Target: DUF1902 domain-containing protein from Acetobacteraceae

Target sequence: MTKFTIRAHWDTDARVWWAESEDVPGLVAEAETHEALIADLRMIVPELLMLNTPEVHHDRMIMSIISDQAEEVSYA

Starting nanobody, numbered sequentially along the chain: QVQLQESGGGSVQPGGSLTLSCAASGYTYSILLMGWFRQAPGKENEGVAAIDLRDGETTYADSVKGRFTISRDNAKDTVYLRMNSLKPEDTAIYYCASGFGTRFSERTMNYWGQGTQVTVSS

Predicted complex (target, then binder):
Amino acid sequence: MTKFTIRAHWDTDARVWWAESEDVPGLVAEAETHEALIADLRMIVPELLMLNTPEVHHDRMIMSIISDQAEEVSYA
Amino acid sequence: QVQLQESGGGSVQPGGSLTLSCAASGYTYSILLMGWFRQAPGKENEGVAAIDLRDGETTYADSVKGRFTISRDNAKDTVYLRMNSLKPEDTAIYYCASGFGTRFSERTMNYWGQGTQVTVSS
């Protein structure tokens, strides 16, 4: 089993979630929603690992998603 | 390993034309988007044109609409950027890029070429 930590960030100006990871070489991804980002990552991460680290075989792979979003709030 | 090789850059006079090509190798059927970015000296990287490799849908920056055409070779994973009516402001290093997502953004391009210079001057 191999765990890949992926950090997702909300970009307030661009209004997108974007992802990075020290564990997945070459990972760049962004999407307008968190759900869409996760869906993209399910496809992108295995492809990048296969293409960029073909000498390494992972029997079971787990994505660990850590998400960071700051929201302003106020009293009703 | 995925590699992108640009060609076709050069110098032309204003109003001239150039065609850039980008050949992709070392990848499987999973790449969904290929396109072109450019960077002029002292400026931010700008998306120029992209094509969805699954359905052929194209996207263009407003600054190049009507002058630039992106296309692909149906038999190979090669994309072309035909640039007509070139202007001095089109001077830049042009980079081919590819990615697995469908959104055209610098943050969705997983692989990048080395760049090819396009210079438009008298």

Every structure and every verdict on binding here comes from computation rather than experiment.

## Mutant 1: E57D

Binder Glu57 sits in CDR2, and E57D shortens it while keeping the negative charge. The starting design, which serves as the current lead, has no reliable pose on the target, so no contacts can be assigned to the glutamate.

The E57D variant looks like neither a better nor a worse binder in the predictions. Its placement is just as uncertain, and the starting design stays the lead.

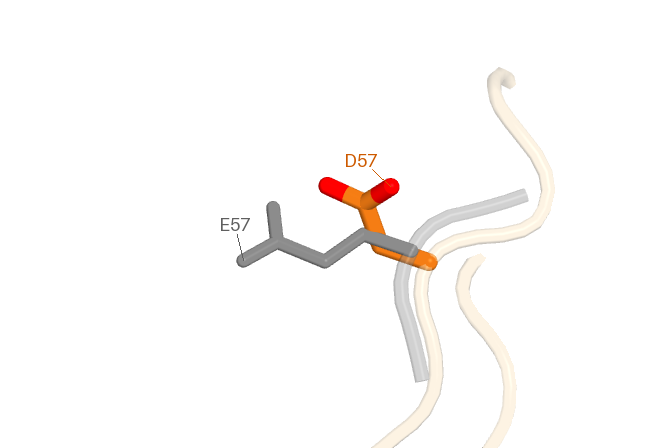
E57D, with no target residue near enough to draw; close-ups show the old side chain in gray, the new one in orange and target residues in blue. The close-ups each come from a single predicted structure, whose polar contacts are dashed; only those that persist from model to model count as bonds in the text.

## Mutant 2: S30H/R107S/N110V

This mutant puts an imidazole ring at binder Ser30 in CDR1. In CDR3, it trades the charged Arg107 for a small serine and the polar Asn110 for a nonpolar valine. None of the old residues has a known partner.

Introduce S30H/R107S/N110V and what you get is a predicted decline in binding. There is still no dependable pose to explain it, and the mutations cannot be judged separately. All three are dropped.

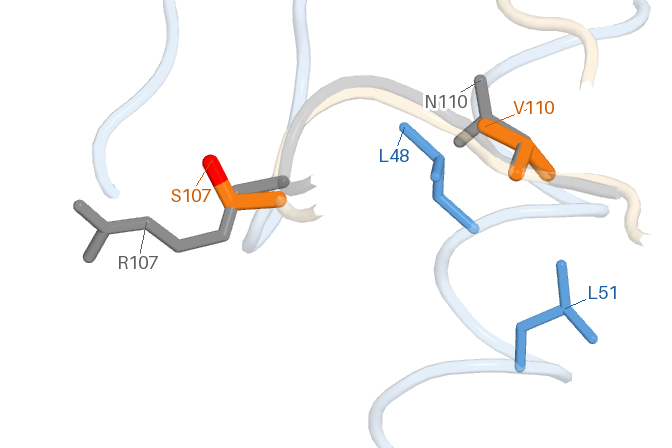
R107S and N110V with target Leu48 and Leu51, the old binder laid onto the new pose.

## Mutant 3: Y27R

Y27R replaces an aromatic ring in the binder's CDR1 with a flexible, positively charged chain. What Tyr27 touches in the current lead is unresolved.

Modeling suggests that, upon Y27R, the binder loses affinity for the target. The ring may offer something arginine cannot, but with neither design securely placed, that is a guess. Tyr27 stays.

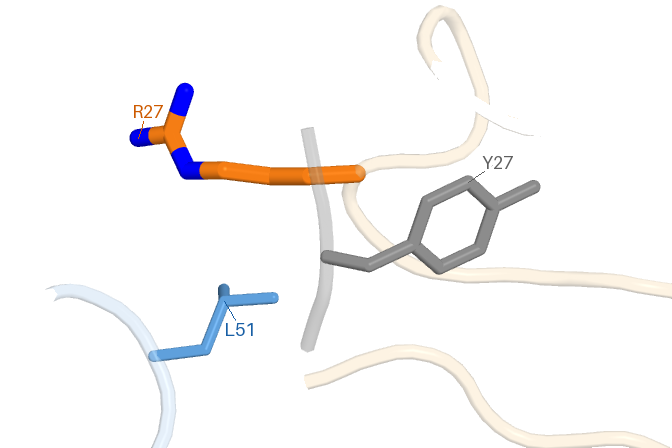
Y27R with target Leu51.

## Mutant 4: R103H

Binder Arg103, in CDR3, likewise has no assignable contacts. Histidine is shorter and mostly uncharged at neutral pH.

The R103H variant is predicted to bind the target worse. Reach or charge could matter here, although the pose remains too uncertain to show either. The starting design is still the lead.

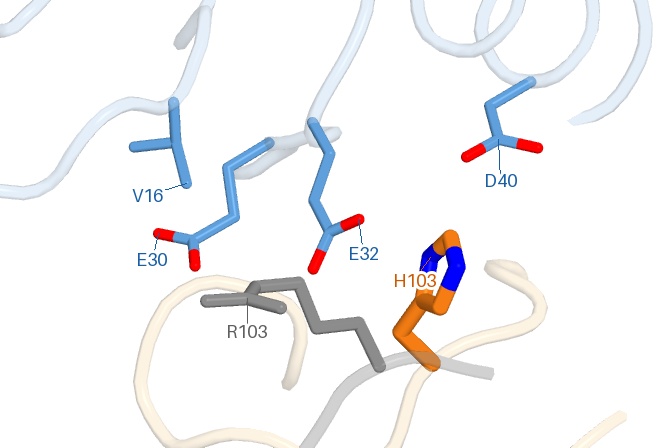
R103H with target Val16, Glu30, Glu32 and Asp40.

## Mutant 5: S30Y/F100L/N110H

Binder Ser30 in CDR1 grows into a tyrosine. In CDR3, aromatic Phe100 becomes an aliphatic leucine and Asn110 becomes histidine. The old residues have no established contacts.

The S30Y/F100L/N110H change seems to help predicted binding, and a well-defined pose appears. Binder Tyr30 lies against Glu47, Met50 and Leu51 of a target helix, and binder Leu100 nestles among target Ile44, Glu47, Leu48 and Leu51. Binder His110 touches target Val28, Ile44 and Leu48 and forms a hydrogen bond to the backbone of Val28.

The new side chains probably help by covering a largely hydrophobic surface, with histidine also satisfying a polar backbone group at its edge. No single mutation can take the credit. The triple mutant becomes the current lead.

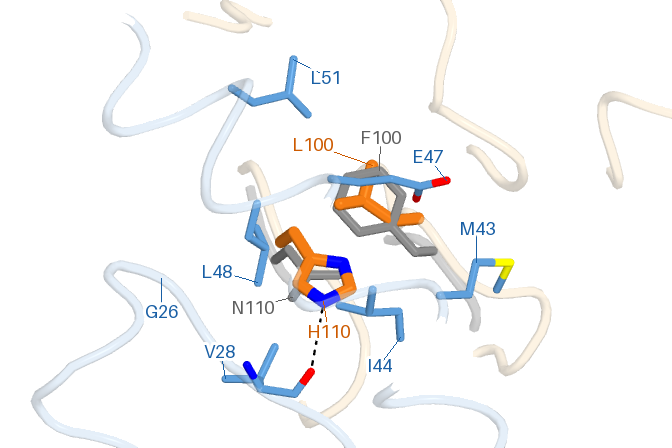
F100L and N110H with target Val28, Ile44, Glu47, Leu48 and Leu51.

## Mutant 6: G99S

Binder Gly99 directly precedes Leu100 in CDR3 and makes no persistent contact with the target. G99S adds a small polar side chain.

The G99S variant looks like a far better binder than the current lead in the predictions. Ser99 has no lasting contact with the target either, so contacts do not explain the gain. Serine allows fewer backbone conformations than glycine and might steady the loop that presents Leu100. G99S is carried forward.

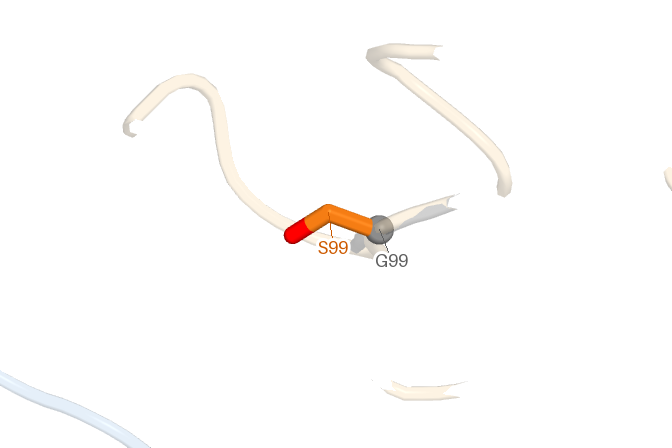
G99S, with no target residue close enough to be shown.

## Mutant 7: D52N/T108V/H110Q

Binder Asp52, in CDR2, has no regular target partner. In CDR3, Thr108 rests on Glu30 of a target strand, while His110 bonds to the target's Val28 backbone and packs against Val28, Ile44 and Leu48. The mutations remove a charge, a hydroxyl and a ring, respectively.

Introduce D52N/T108V/H110Q and what you get is a steep decline in predicted binding. The binder no longer has a trustworthy pose. Glutamine can form hydrogen bonds but may not reproduce the flat packing surface of histidine, though the other mutations could equally be responsible. The lead is unchanged.

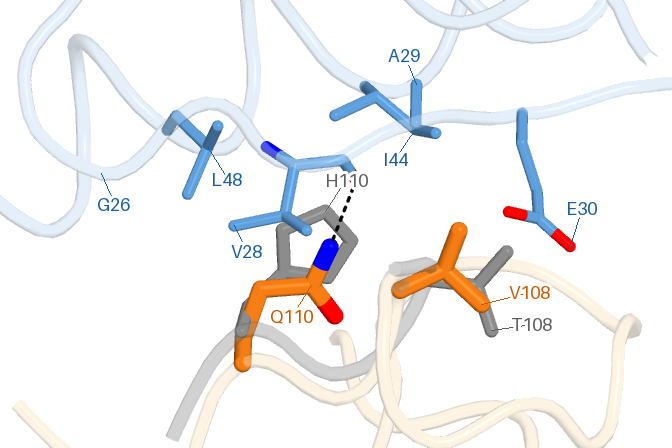
H110Q and T108V with target Val28, Glu30, Ile44 and Leu48.

## Mutant 8: R103V/R107K/Y111D

All three positions are in the binder's CDR3. Arg103 touches target Ala31 and forms a salt bridge with Asp40. Arg107 pairs with target Asp11 and Glu30, packs against Trp18 and Glu30, and makes a backbone-to-backbone hydrogen bond with Ala29. Tyr111 lies on target Leu51 and Asn52 and hydrogen-bonds to the latter.

Modeling suggests that, upon R103V/R107K/Y111D, the binder loses much of its affinity, and its placement becomes uncertain. Each mutation has a plausible cost: valine cannot form a salt bridge, lysine lacks arginine's broad guanidinium group, and aspartate brings charge to a spot beside a leucine. Their shares are unknown, and none is kept.

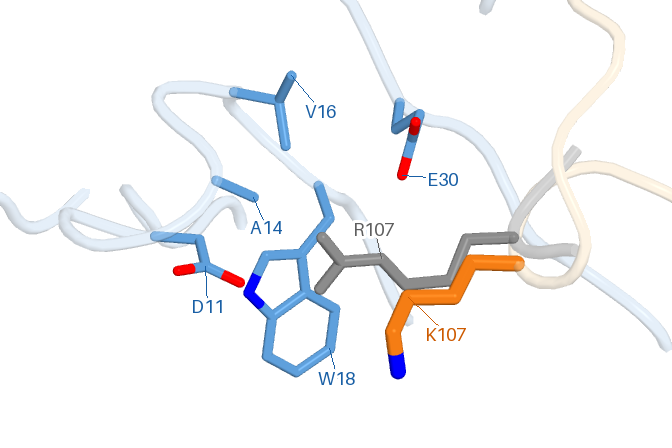
R107K with target Asp11, Trp18 and Glu30, the variant laid onto the earlier design's pose.

## Mutant 9: R107A

R107A alone cuts binder Arg107 back to a methyl group. In the current lead, this side chain links target Asp11 and Glu30 and leans on Trp18, all on the target's strands.

The R107A variant is predicted to bind the target far worse, and no reliable pose remains. Alanine could in principle keep the backbone bond to target Ala29, so the loss points to the side chain. Arginine probably anchors the loop by combining charge pairing with packing on an aromatic ring. It stays.

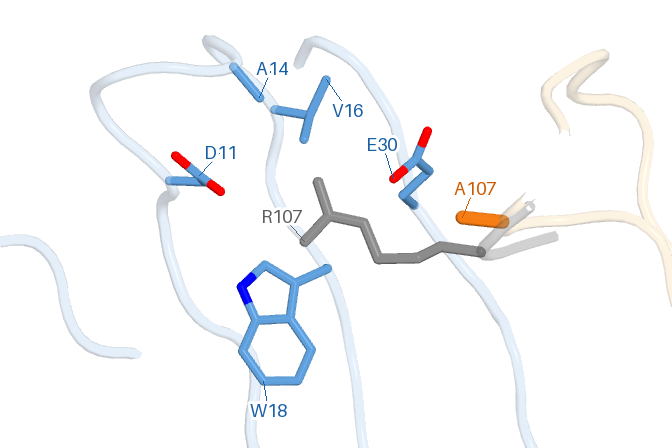
R107A with target Asp11, Val16, Trp18 and Glu30.

## Mutant 10: E57D

E57D returns, this time in a lead with a defined pose, where binder Glu57 in CDR2 has no stable contact with the target.

The E57D change seems to do nothing to predicted binding. Asp57 finds no partner either, consistent with a position outside the interface where the length of the acid matters little. Glu57 is retained.

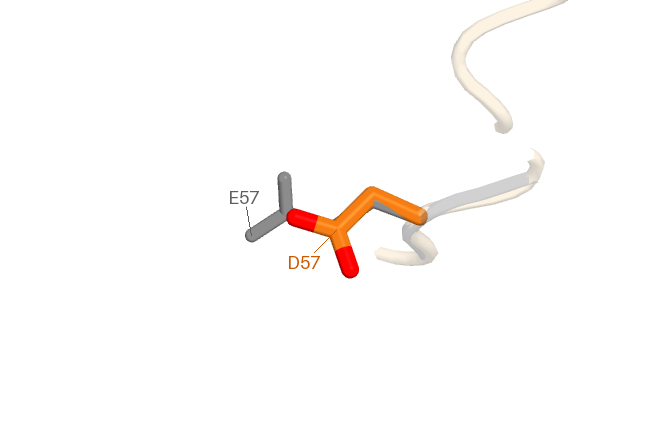
E57D, with no target residue within drawing distance.

## Mutant 11: Y30I/R103K/T108N

Binder Tyr30 covers target Glu47, Met50 and Leu51. Binder Arg103 reaches target Ala31 and Asp40, and binder Thr108 touches target Glu30. They become a branched aliphatic residue, a different cation and an amide, respectively.

The Y30I/R103K/T108N variant looks like a much worse binder in the predictions, and its position on the target is unresolved. Isoleucine may cover less of the helix, while lysine and asparagine may fit poorly beside the strand. Keeping the general character of each residue is apparently not enough, but the cause cannot be narrowed to one. The current lead stands.

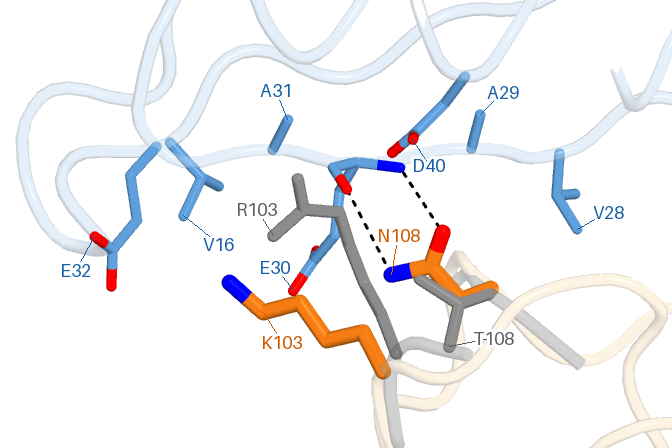
R103K and T108N with target Val28, Glu30, Ala31 and Asp40.

## Mutant 12: I31R/L100Y/H110R

Binder Ile31, in CDR1, does not consistently touch the target. Binder Leu100 packs on target Ile44, Glu47, Leu48 and Leu51, and binder His110 shares Ile44 and Leu48 while bonding to the Val28 backbone. The mutant introduces two arginines and a larger ring.

Introduce I31R/L100Y/H110R and what you get is a large drop in modeled binding, along with loss of the defined pose. Tyrosine may crowd the space that leucine fills, and arginine at 110 would bring charge to a nonpolar patch. Neither idea is tested alone, and I31R may contribute. All three are discarded.

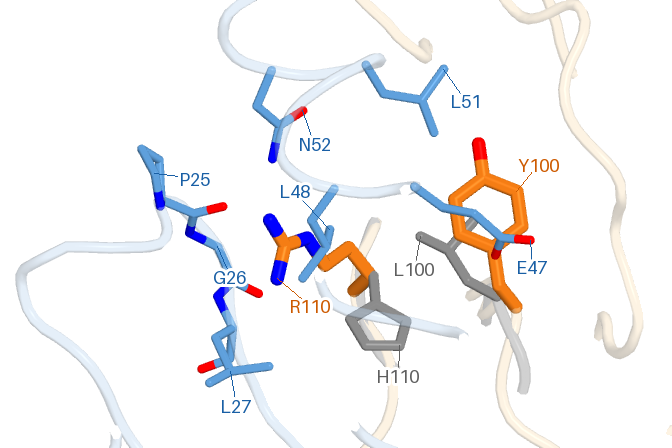
L100Y and H110R with target Gly26, Glu47, Leu48, Leu51 and Asn52, the variant laid onto the earlier design's pose.

## Mutant 13: Y27W

In the current lead, binder Tyr27 in CDR1 rests against Leu51 of the target helix. Y27W enlarges the ring system.

Modeling suggests that, upon Y27W, the binder retains about the same affinity. Trp27 touches the same leucine and gains no new partner. Either aromatic residue seems able to cover it, which would also fit the poorer prediction for arginine in the starting design. Tyr27 stays.

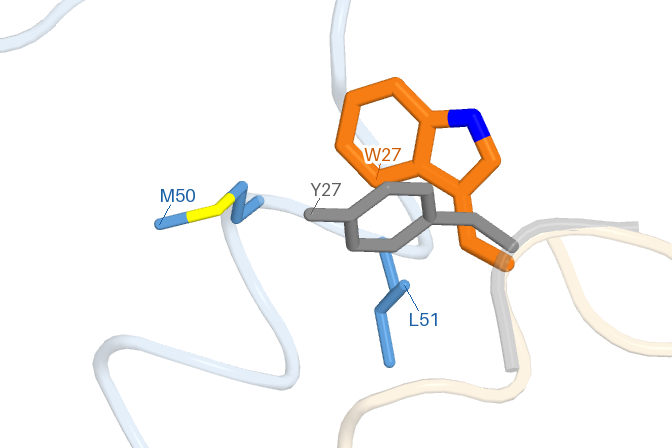
Y27W with target Met50 and Leu51.

## Mutant 14: L32A

Binder Leu32, in CDR1, packs against Met43 of the target helix. L32A removes most of that side chain.

The L32A variant is expected to bind the target far worse. Ala32 no longer holds on to Met43, and the effects spread to the binder's CDR3: Arg103 loses its salt bridge to target Asp40, Ser105 its hydrogen bond to target Glu30, and Arg107 its packing on target Trp18. A new contact between binder Val2 and target Leu51 does not compensate. Leu32 probably helps seat the whole binder as well as burying the methionine, and it is kept.

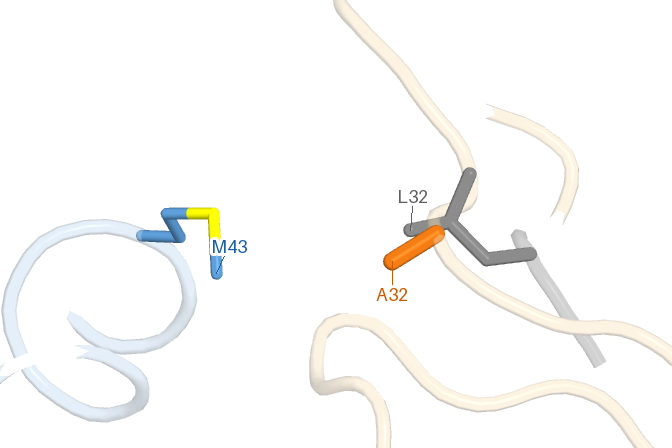
L32A with target Met43.

## Mutant 15: R103G

R103G removes the side chain with which binder Arg103 touches target Ala31 and pairs with target Asp40.

The R103G change seems to hurt predicted binding, though less severely than R107A. Gly103 makes no sustained target contact. Together with the earlier histidine result, this suggests that a long, positive side chain suits this acidic area, although glycine may also loosen the loop. Arg103 remains.

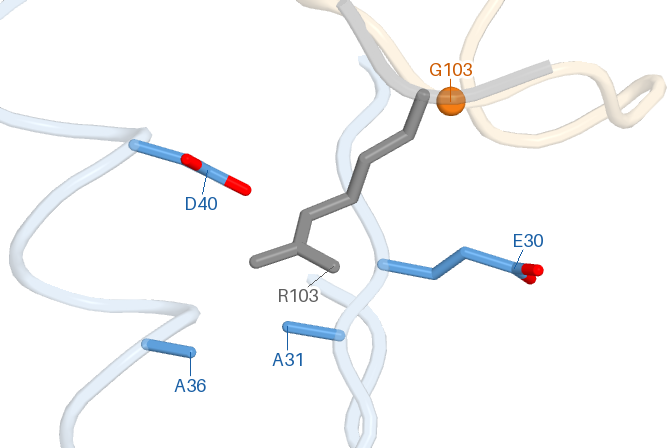
R103G with target Glu30, Ala31, Ala36 and Asp40.

## Mutant 16: T108A

Binder Thr108, next to Arg107 in CDR3, packs against target Glu30. T108A removes its hydroxyl and its branching.

The T108A variant looks like a better binder than the current lead in the predictions. Ala108 only grazes target Val28 and Glu30. Meanwhile, binder Arg103 leaves target Ala31 and Asp40 to pack against Glu30 and form a salt bridge with it. The smaller residue may make room for this arrangement. That would fit the poor showing of the bulkier valine and asparagine, although both came with other mutations. T108A is carried forward.

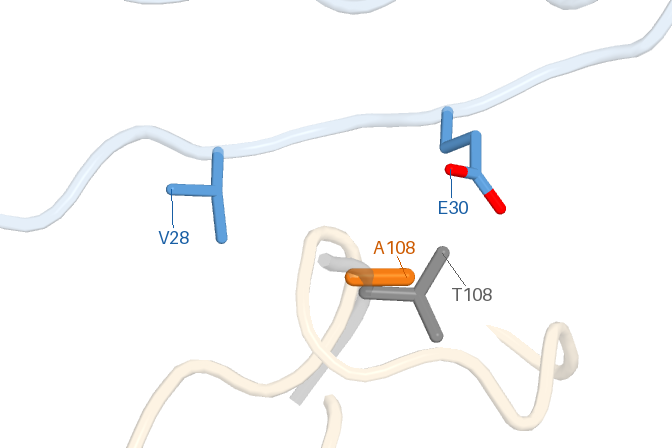
T108A with target Val28 and Glu30.

## The final design

The best design overall is mutant 16, which carries S30Y/G99S/F100L/T108A/N110H. It has a confidently modeled interface and is predicted to bind far better than the starting nanobody.

Final sequence: QVQLQESGGGSVQPGGSLTLSCAASGYTYYILLMGWFRQAPGKENEGVAAIDLRDGETTYADSVKGRFTISRDNAKDTVYLRMNSLKPEDTAIYYCASSLGTRFSERAMHYWGQGTQVTVSS

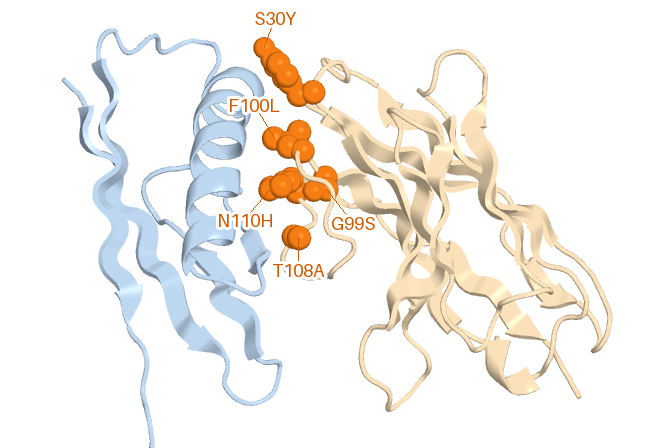
The whole final complex, with the target in pale blue, the binder in pale orange and the side chains that differ from the start as orange spheres.

## What the target wants

The predictions favor a binder that covers two neighboring surfaces. The first is the target's largely hydrophobic helical face, from Met43 to Asn52. It is served by leucines at binder positions 32 and 100, tyrosines at 30 and 111, and either tyrosine or tryptophan at 27. Binder His110 joins this patch to the target's Val28 backbone, and binder Gln1 adds a backbone hydrogen bond to target Leu51. The support for positions 30, 100, 110 and 111 comes only from contacts and combined mutations.

The second surface comprises the target's strands around Asp11, Trp18, Ala29 and Glu30. Here the predictions favor arginine at binder 107 above all, with another arginine at 103 and Ser105 hydrogen-bonding to target Glu30. They also prefer alanine to threonine at binder 108, and serine to glycine at 99, even though that position has no lasting target contact.

The clearest things to avoid are truncating binder Leu32 or Arg107 and replacing Arg103 with glycine or histidine. With less certainty, the predictions also disfavor new charges against the hydrophobic patch and extra bulk at binder positions 100 and 108.